The target is a bacterial acyl carrier protein: MDSIFNKVRSIVAEQLGVDEEEITPNTSFEDLNADSLDIVELIMALEEEFDIEIPDEDAEKLTTVGAAVEYIREHIK

The starting design is an 89-residue helical minibinder: SDEALREIQREFAEQVFDKFEDKDDKIIARILRRLLRRARPGADVEAIVEEVLEEAGVEDLFADPKDLEDLIELYRNYIEAVEAELARQ

Predicted structure:
């Protein structure tokens, strides 16, 4: 597990109120009972943490923790 | 404080999703993210709302004057709450 994954897992756990142990790269936000409001806040929290902007088209594809991690890996400096 | 601003933002987001629950959640999320990115003291509320709806390609979903007025009012209340909190800091 790399440092990006660990940061994303921590943010997801905090934002959704779940234990980090429940989170793997294949975990979907739907499996964690995230609603649409939760996803908006999660995306904005990820943008803030990693100092990136995630266009709507890309944000809509980030349905799993692993997808979010890979997106961030490809877009941070 | 940053915590107070986060709470104001969450309350706005809840109000938007509640008000427009008859619309597709993905569309509302798209609009909300764009509004939040443009929020700042002194924002031209009506202009920003209209621009966001145009950019998101959903002007027809808000063609009912009531829906547009409701969205503008919610965003105005949010901007005013942000301004008030920042003036307090």
């Amino acid at each position: 597990m790399d440092s990006i994954f660990n940061k994303v897992r921590s943010i997801v756990a905090e934002q959704l109120g779940v234990d980090e142990e429940e989170i793997t790269p294949n975990t979907s936000f739907e499996d964690l009972n995230a609603d649409s409001l939760d996803i908006v806040e999660l995306i904005m929290a990820l943008e803030e943490e990693f100092d990136i902007e995630i266009p709507d088209e890309d944000a809509e594809k980030l349905t799993t923790v692993g997808a979010a991690v890979e997106y961030i890996r490809e877009h941070i400096k | 404080s940053d915590e107070a601003l986060r709470e104001i933002q969450r309350e706005f987001a809840e109000q938007v999703f509640d008000k427009f629950e008859d619309k597709d959640d993905k569309i509302i999320a798209r609009i909300l993210r764009r509004l939040l990115r443009r929020a700042r003291p002194g924002a031209d509320v009506e202009a920003i709302v209209e621009e966001v709806l145009e950019e998101a390609g959903v002007e027809d979903l808000f063609a009912d004057p009531k829906d547009l007025e409701d969205l503008i009012e919610l965003y105005r209340n949010y901007i005013e709450a942000v301004e008030a909190e920042l003036a307090r800091q």

The site is a hydrophobic patch, including the target's Leu37, Val40 and Met44, bordered by acidic side chains. Binder helix 1 covers target Leu37 and reaches Asp38 and Glu41. Helix 2 crosses target Ser36, Val40 and Met44 and offers arginines to Glu47, Asp56 and Glu60. All structures and mutation effects here come from computational prediction rather than measurement. Each step modifies the running best, initially the starting design.

Step 1 makes Q9R, A13L and E14V in helix 1, and the design ranks higher. Gln9 only grazed target Met44, whereas Arg9 lies against it and forms a salt bridge with Glu48. Leu13 extends the alanine's contact with target Leu37 to Val40 and Glu41. Val14 stays on Leu37 while removing a negative charge near an acidic protein. These gains seem to outweigh losses such as binder Arg10's bridge to target Asp38, though no single mutation can take the credit. All three carry forward.

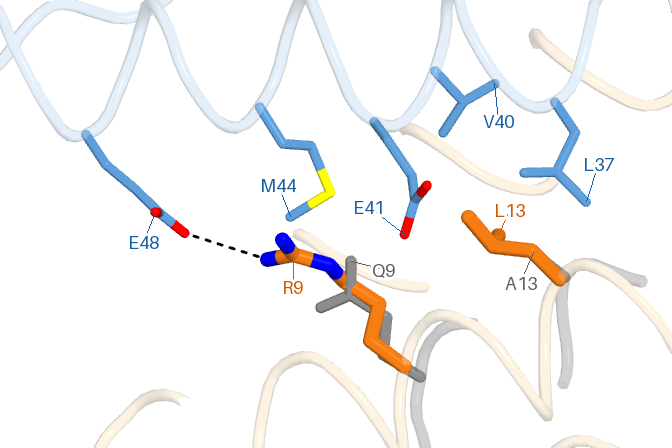
A13L and Q9R with target Leu37, Val40, Glu41, Met44 and Glu48, showing old side chains in gray, new ones in orange and target residues in blue. Each close-up shows one of several predicted models, with close polar atoms joined by dashes; only those that persist from model to model count as bonds in the text.

Step 2 tries V14Y in helix 1, and predicted binding is essentially unchanged. Valine rests against target Leu37, while the larger tyrosine only skims it. Neighbouring contacts shift in both directions, and the ring appears to add nothing overall. The running best keeps Val14.

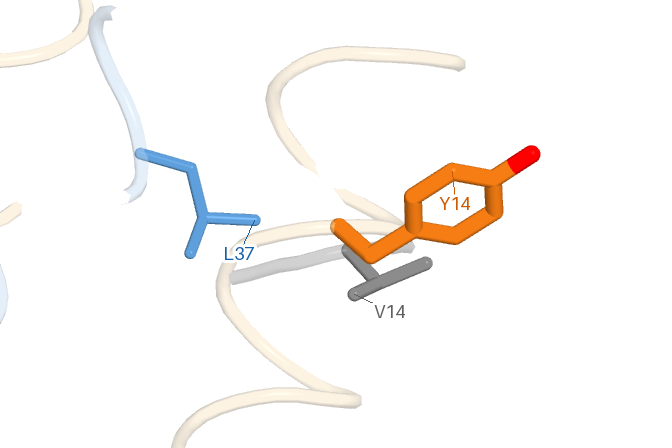
V14Y beside target Leu37.

Step 3 combines R34H in helix 2, A56L in helix 3 and E73S in helix 5, and the modelled interaction gets stronger. His34 replaces a salt bridge to target Asp56 with a hydrogen bond and close packing. Binder Leu56 just brushes that aspartate, and position 73 has no lasting target contact before or after. Meanwhile binder Arg37 gains packing and a salt bridge with target Glu53, so part of the benefit may be indirect. The whole set joins the running best.

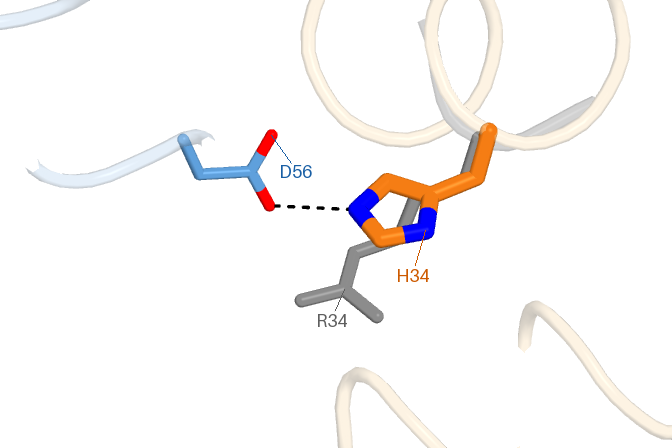
R34H beside target Asp56.

Step 4, I48T in helix 3, is predicted to be harmless, ranking about level with the running best. Neither side chain makes a stable contact with the target, which probably explains why a smaller, more polar residue matters so little. The mutation is not kept.

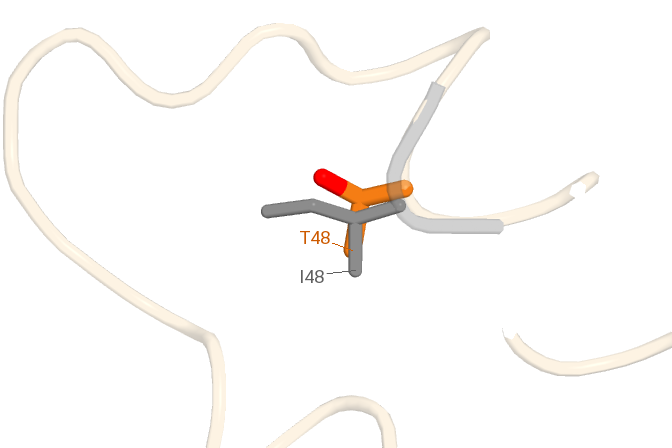
I48T, with no target residue near enough to draw.

Step 5 introduces R9W in helix 1 with H34R and L36I in helix 2, and the design ranks far lower. Trp9 lies against target Glu41 and Met44 but cannot keep the salt bridge to Glu48. Arg34 recovers its bridge to target Asp56, and Ile36 contacts target Met44 as leucine did. The lost charge pair, the removal of histidine or a beta-branched residue in the helix could each contribute. The running best stands.

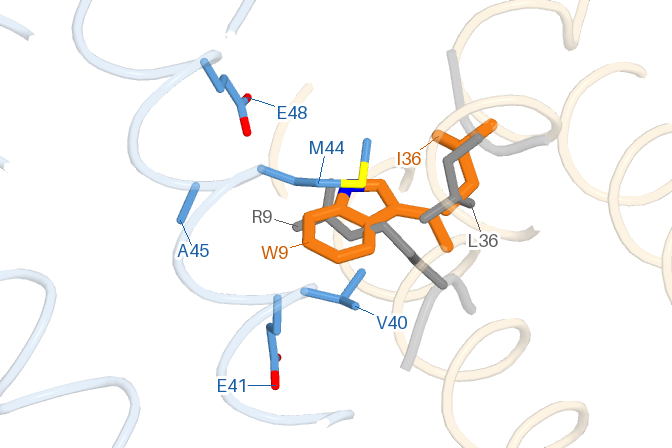
R9W and L36I among target Val40, Glu41, Met44 and Glu48.

Step 6 makes R10N and L13Y in helix 1 and R37Y in helix 2, and predicted binding is greatly reduced. The binder can no longer be placed reliably, so only the old contacts can be read. Arg10 paired with target Glu41, Leu13 sat on the hydrophobic patch, and Arg37 bridged target Glu47 and Glu53 while hydrogen bonding to the Ile54 backbone. Removing positive charges from this acidic interface is a plausible cause, as is crowding by tyrosine. None is retained.

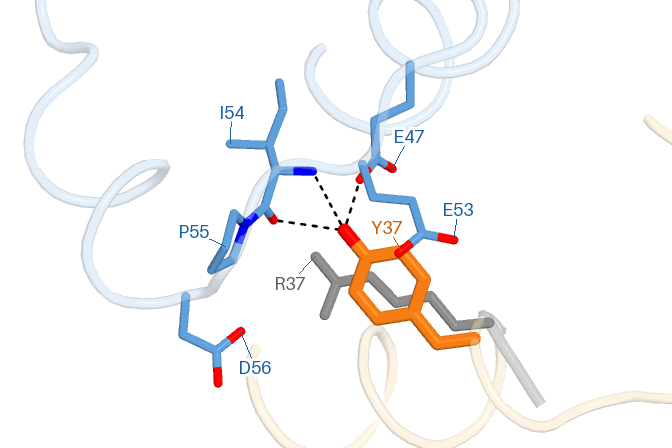
R37Y with target Glu47, Glu53, Ile54, Pro55 and Asp56.

Step 7 is L13V alone, and the modelled interaction gets weaker. From helix 1, valine still meets target Leu37 and Val40 but falls short of Glu41. Binder Arg10 also loses its bridge to Glu41, and binder Asp25 its hydrogen bond to target Ser36. Leucine's extra reach may help seat the surrounding interface, and it stays.

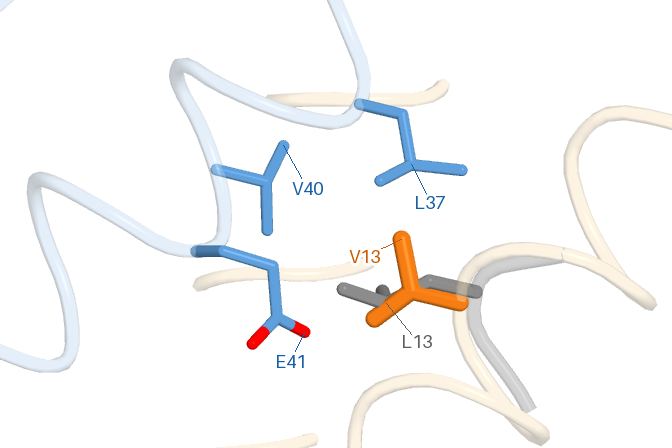
L13V facing target Leu37, Val40 and Glu41.

Step 8 makes R33I in helix 2, and predicted binding is improved. Arg33 touched target Val40 and formed a salt bridge with Asp56. Isoleucine gives up the bridge, keeps Val40 and adds Ile43. Elsewhere, binder Arg9 trades its contact with target Met44 for a bridge to Glu41. Even on an acidic target, a position facing nonpolar side chains can apparently gain more from compact hydrophobic packing than from charge. Ile33 enters the running best.

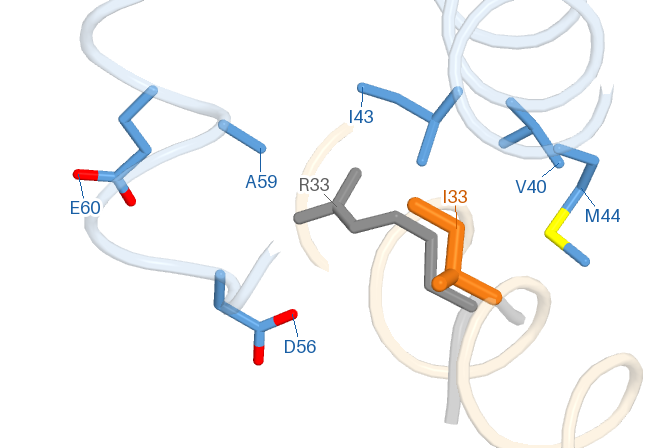
R33I with target Val40, Ile43, Met44 and Asp56.

Step 9 puts A29T, R30N and L32F into helix 2, and the set is predicted to be very harmful. No dependable binding arrangement emerges. Ala29 and Leu32 had only glancing contact around target Val40, so larger residues may not fit there, and asparagine cannot reproduce Arg30's salt bridge to target Glu60. These possibilities cannot be separated, and the set is dropped.

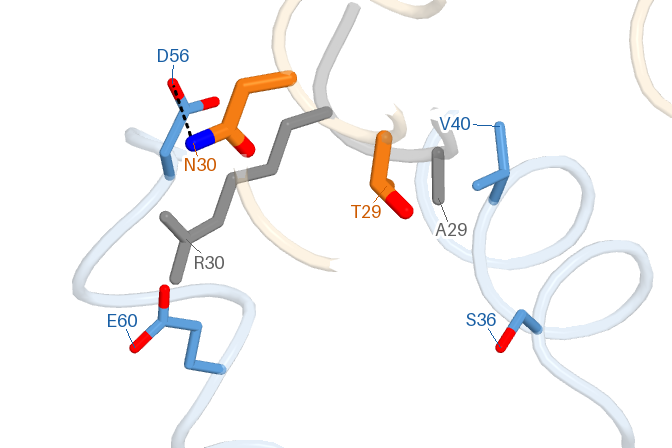
R30N and A29T near target Ser36, Val40, Asp56 and Glu60.

Step 10 applies K26D, I33R and L35I in helix 2, and the design ranks lower. Position 26 still only grazes target Ser36, and position 35 stays off the interface. Arg33 regains its bridge to target Asp56 while touching Val40 and Ile43, but binder Asp25 loses its hydrogen bond to Ser36. The result agrees with the earlier preference for isoleucine, although the new negative charge may also cost something. Nothing carries forward.

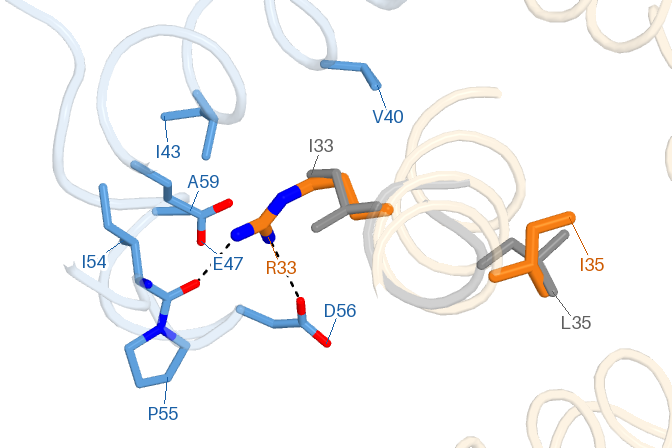
I33R and L35I with target Val40, Ile43, Glu47 and Asp56.

Step 11 is the single helix 2 mutation R37M, and the modelled interaction gets much weaker. Methionine settles against target Pro55, losing arginine's salt bridges to Glu47 and Glu53 and its hydrogen bond to the Ile54 backbone. Binder Ile33 also slips off target Ile43. Since methionine is similarly long and flexible, the charged, hydrogen-donating guanidinium group is probably what counts. Arg37 stays.

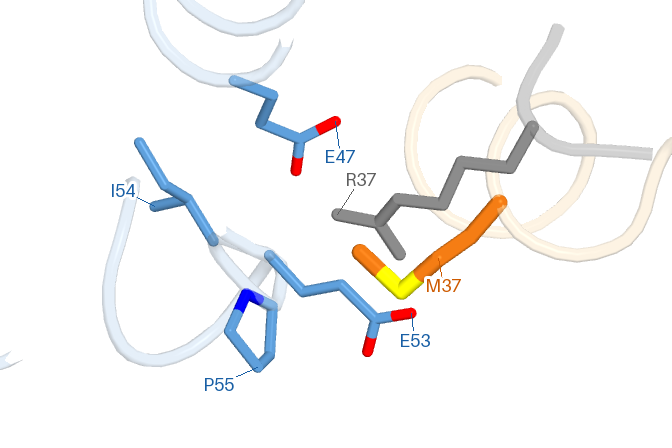
R37M beside target Glu47, Glu53, Ile54 and Pro55.

Step 12 combines R9L and L13M in helix 1 with R30Y in helix 2, and predicted binding is sharply reduced. Leu9 hardly reaches target Glu41, where arginine bridged both Glu41 and Glu48. Met13 keeps leucine's partners. Tyr30 lies along target Asp56 and Glu60, with a hydrogen bond to Glu60 replacing the salt bridge. Lost charge pairing is the likeliest explanation, despite a new bridge from binder Arg6 to target Glu14. The running best is unchanged.

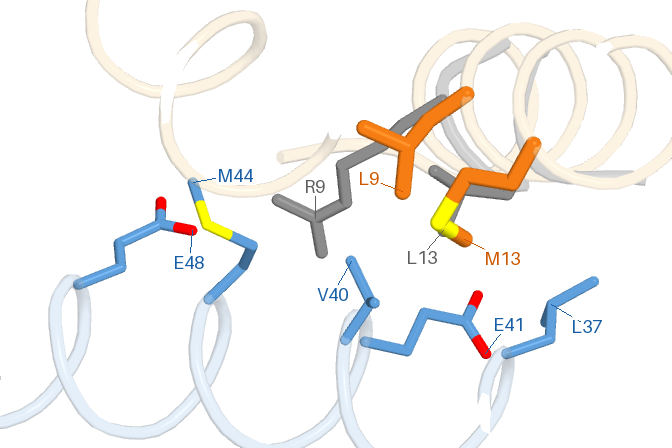
L13M and R9L with target Leu37, Val40, Glu41, Met44 and Glu48.

Step 13 tries L36Y in helix 2, which ranks far lower. Tyrosine keeps leucine's contact with target Met44 and adds packing and a hydrogen bond with Glu48, while binder Arg30 loses its bridge to target Glu60. The contacts alone do not explain so large a drop. Perhaps the bulky ring shifts the helix, making local gains at the expense of the overall fit. Binder Leu36 is retained.

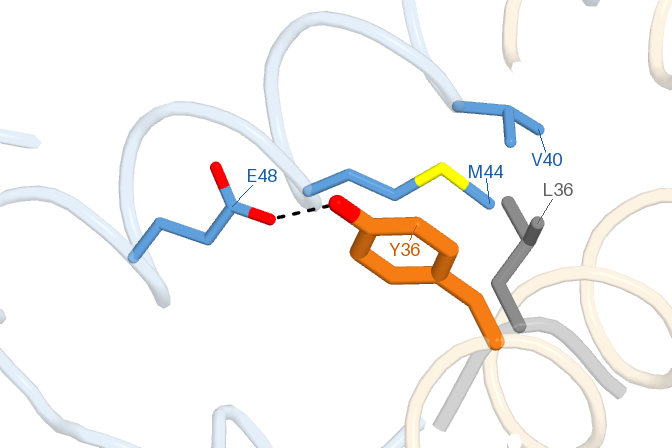
L36Y next to target Val40, Met44 and Glu48.

Step 14 makes K26N, R30N and I33W in helix 2, and the modelled interaction weakens greatly. Asn26 remains marginal at target Ser36. Asn30 only brushes target Asp56 and Glu60, with the salt bridge gone. Trp33 spreads over target Val40, Ile43 and Met44, yet binder Asp25 loses its hydrogen bond to Ser36. The wider hydrophobic contact may fail to compensate for losing Arg30, or the indole may itself be too large. All three are discarded.

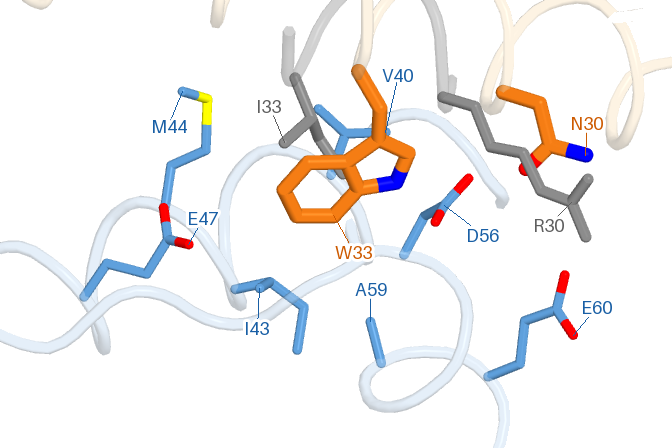
I33W and R30N with target Val40, Ile43, Met44, Asp56 and Glu60.

Step 15 brings together V14E in helix 1 and R30A and H34Q in helix 2, a combination predicted to be strongly harmful. Glu14 still contacts target Leu37, and Gln34 preserves the hydrogen bond to target Asp56. Ala30, however, scarcely meets Asp56 and cannot pair with Glu60, and binder Arg37 lets go of target Glu53. Suspicion again falls on the loss of Arg30, possibly compounded by the added negative charge. The running best holds.

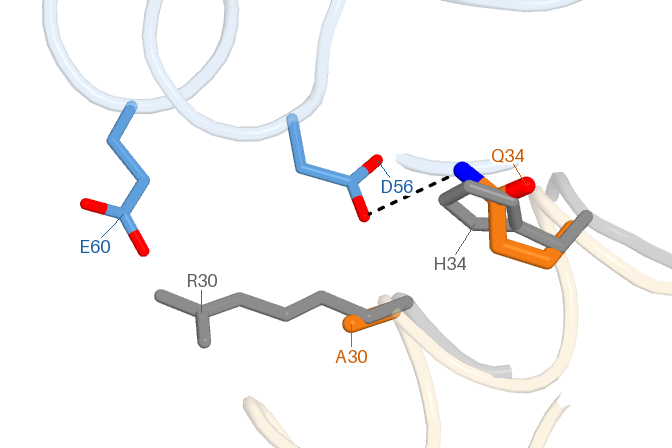
R30A and H34Q facing target Asp56 and Glu60.

Step 16 makes H34N, E50R and L61A, in helices 2, 3 and 4 respectively, and predicted binding is reduced. Asn34 loses histidine's hydrogen bond to target Asp56, perhaps because it is shorter. Binder positions 50 and 61 have no persistent target contact in either form, though changing them could affect the binder's own fold. These are not kept.

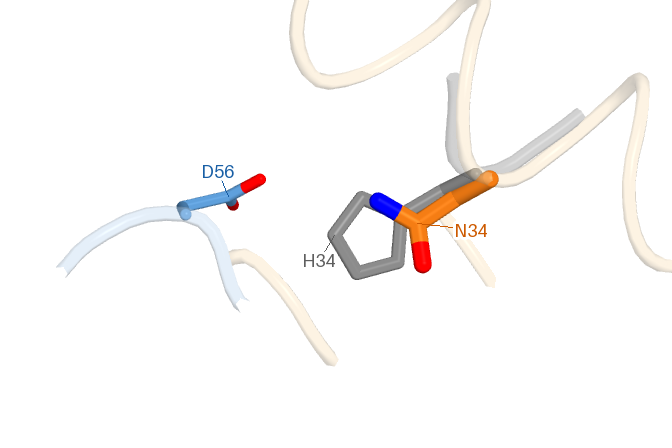
H34N beside target Asp56.

Step 17 places L32H, I33R and R37K in helix 2, and the design ranks much lower. His32 loses leucine's faint contact with target Val40. Lys37 retains the bridge to target Glu47 but not the contacts with Glu53 or the Ile54 backbone. Arg33 takes over that backbone hydrogen bond and bridges target Glu47 and Asp56, leaving Ile43. Binder Asp25 and Arg30 also lose their polar links to target Ser36 and Glu60. Positive charge in roughly the same area seems a poor substitute for the earlier arrangement, which stays.

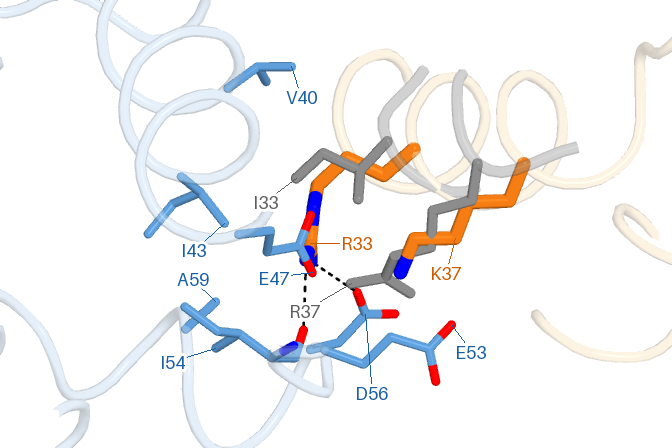
I33R and R37K with target Val40, Ile43, Glu47, Glu53, Ile54 and Asp56.

Step 18 introduces R9E and F17H in helix 1 with R37D in helix 2, and predicted binding falls steeply. The prediction gives no trustworthy placement for the binder. Both arginines had paired with target glutamates, so acids in their place would be expected to repel, and histidine is a more polar replacement for Phe17 against target Ser36 and Leu37. The mutations are dropped.

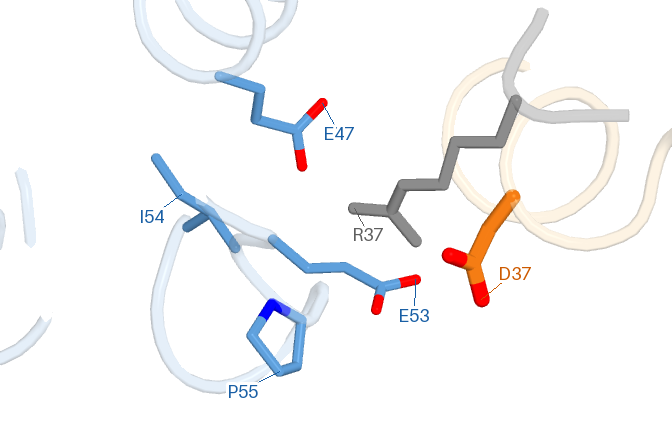
R37D with target Glu47, Glu53, Ile54 and Pro55.

The overall best is the design from step 8, carrying Q9R, A13L, E14V, R33I, R34H, A56L and E73S. It ranks far higher than the start, and its interface is predicted with confidence.

Its sequence is: SDEALREIRREFLVQVFDKFEDKDDKIIARILIHLLRRARPGADVEAIVEEVLEELGVEDLFADPKDLEDLISLYRNYIEAVEAELARQ

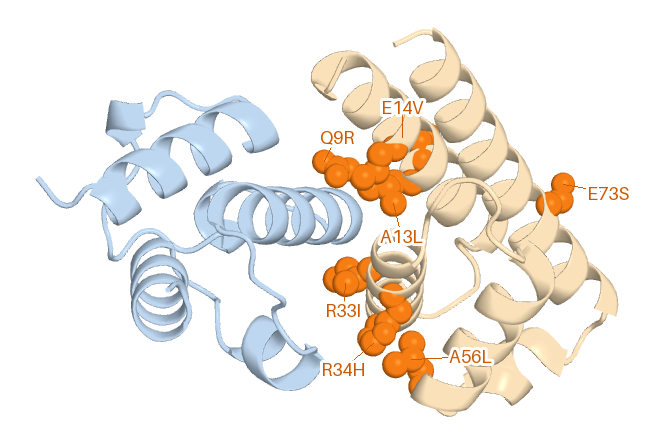
The whole final complex, with the target in pale blue, the binder in pale orange and side chains that differ from the start as orange spheres.

For this target, the predictions favor a centre of medium-sized hydrophobic side chains. On the binder, that means Leu13 over target Leu37 and Val40, Ile33 against Val40 and Ile43, and Leu36 on Met44. Single mutations support leucine over valine at 13, isoleucine over arginine at 33 and leucine over tyrosine at 36. Binder Phe17 and Val14 complete the cover of target Leu37, with position 14 also tolerating tyrosine.

Around that centre, the predictions favor arginines that reach particular acids. Binder Arg37 is the clearest case, linking target Glu47, Glu53 and the Ile54 backbone. Arg9, facing target Glu41 and Glu48, and Arg30, facing target Glu60, also look important, although they were only replaced alongside other residues. The same caution applies to Arg10's bridge to target Glu41 and His34's hydrogen bond to target Asp56. Binder Asp25 is never mutated, but its hydrogen bond to target Ser36 disappears in several lower-ranking designs.

What the predictions disfavor is neutralizing or reversing those arginines, shortening the side chain at 13, or putting a bulky ring at 36. An added contact is worth having only if the hydrophobic centre and the charge pairs around it still fit together.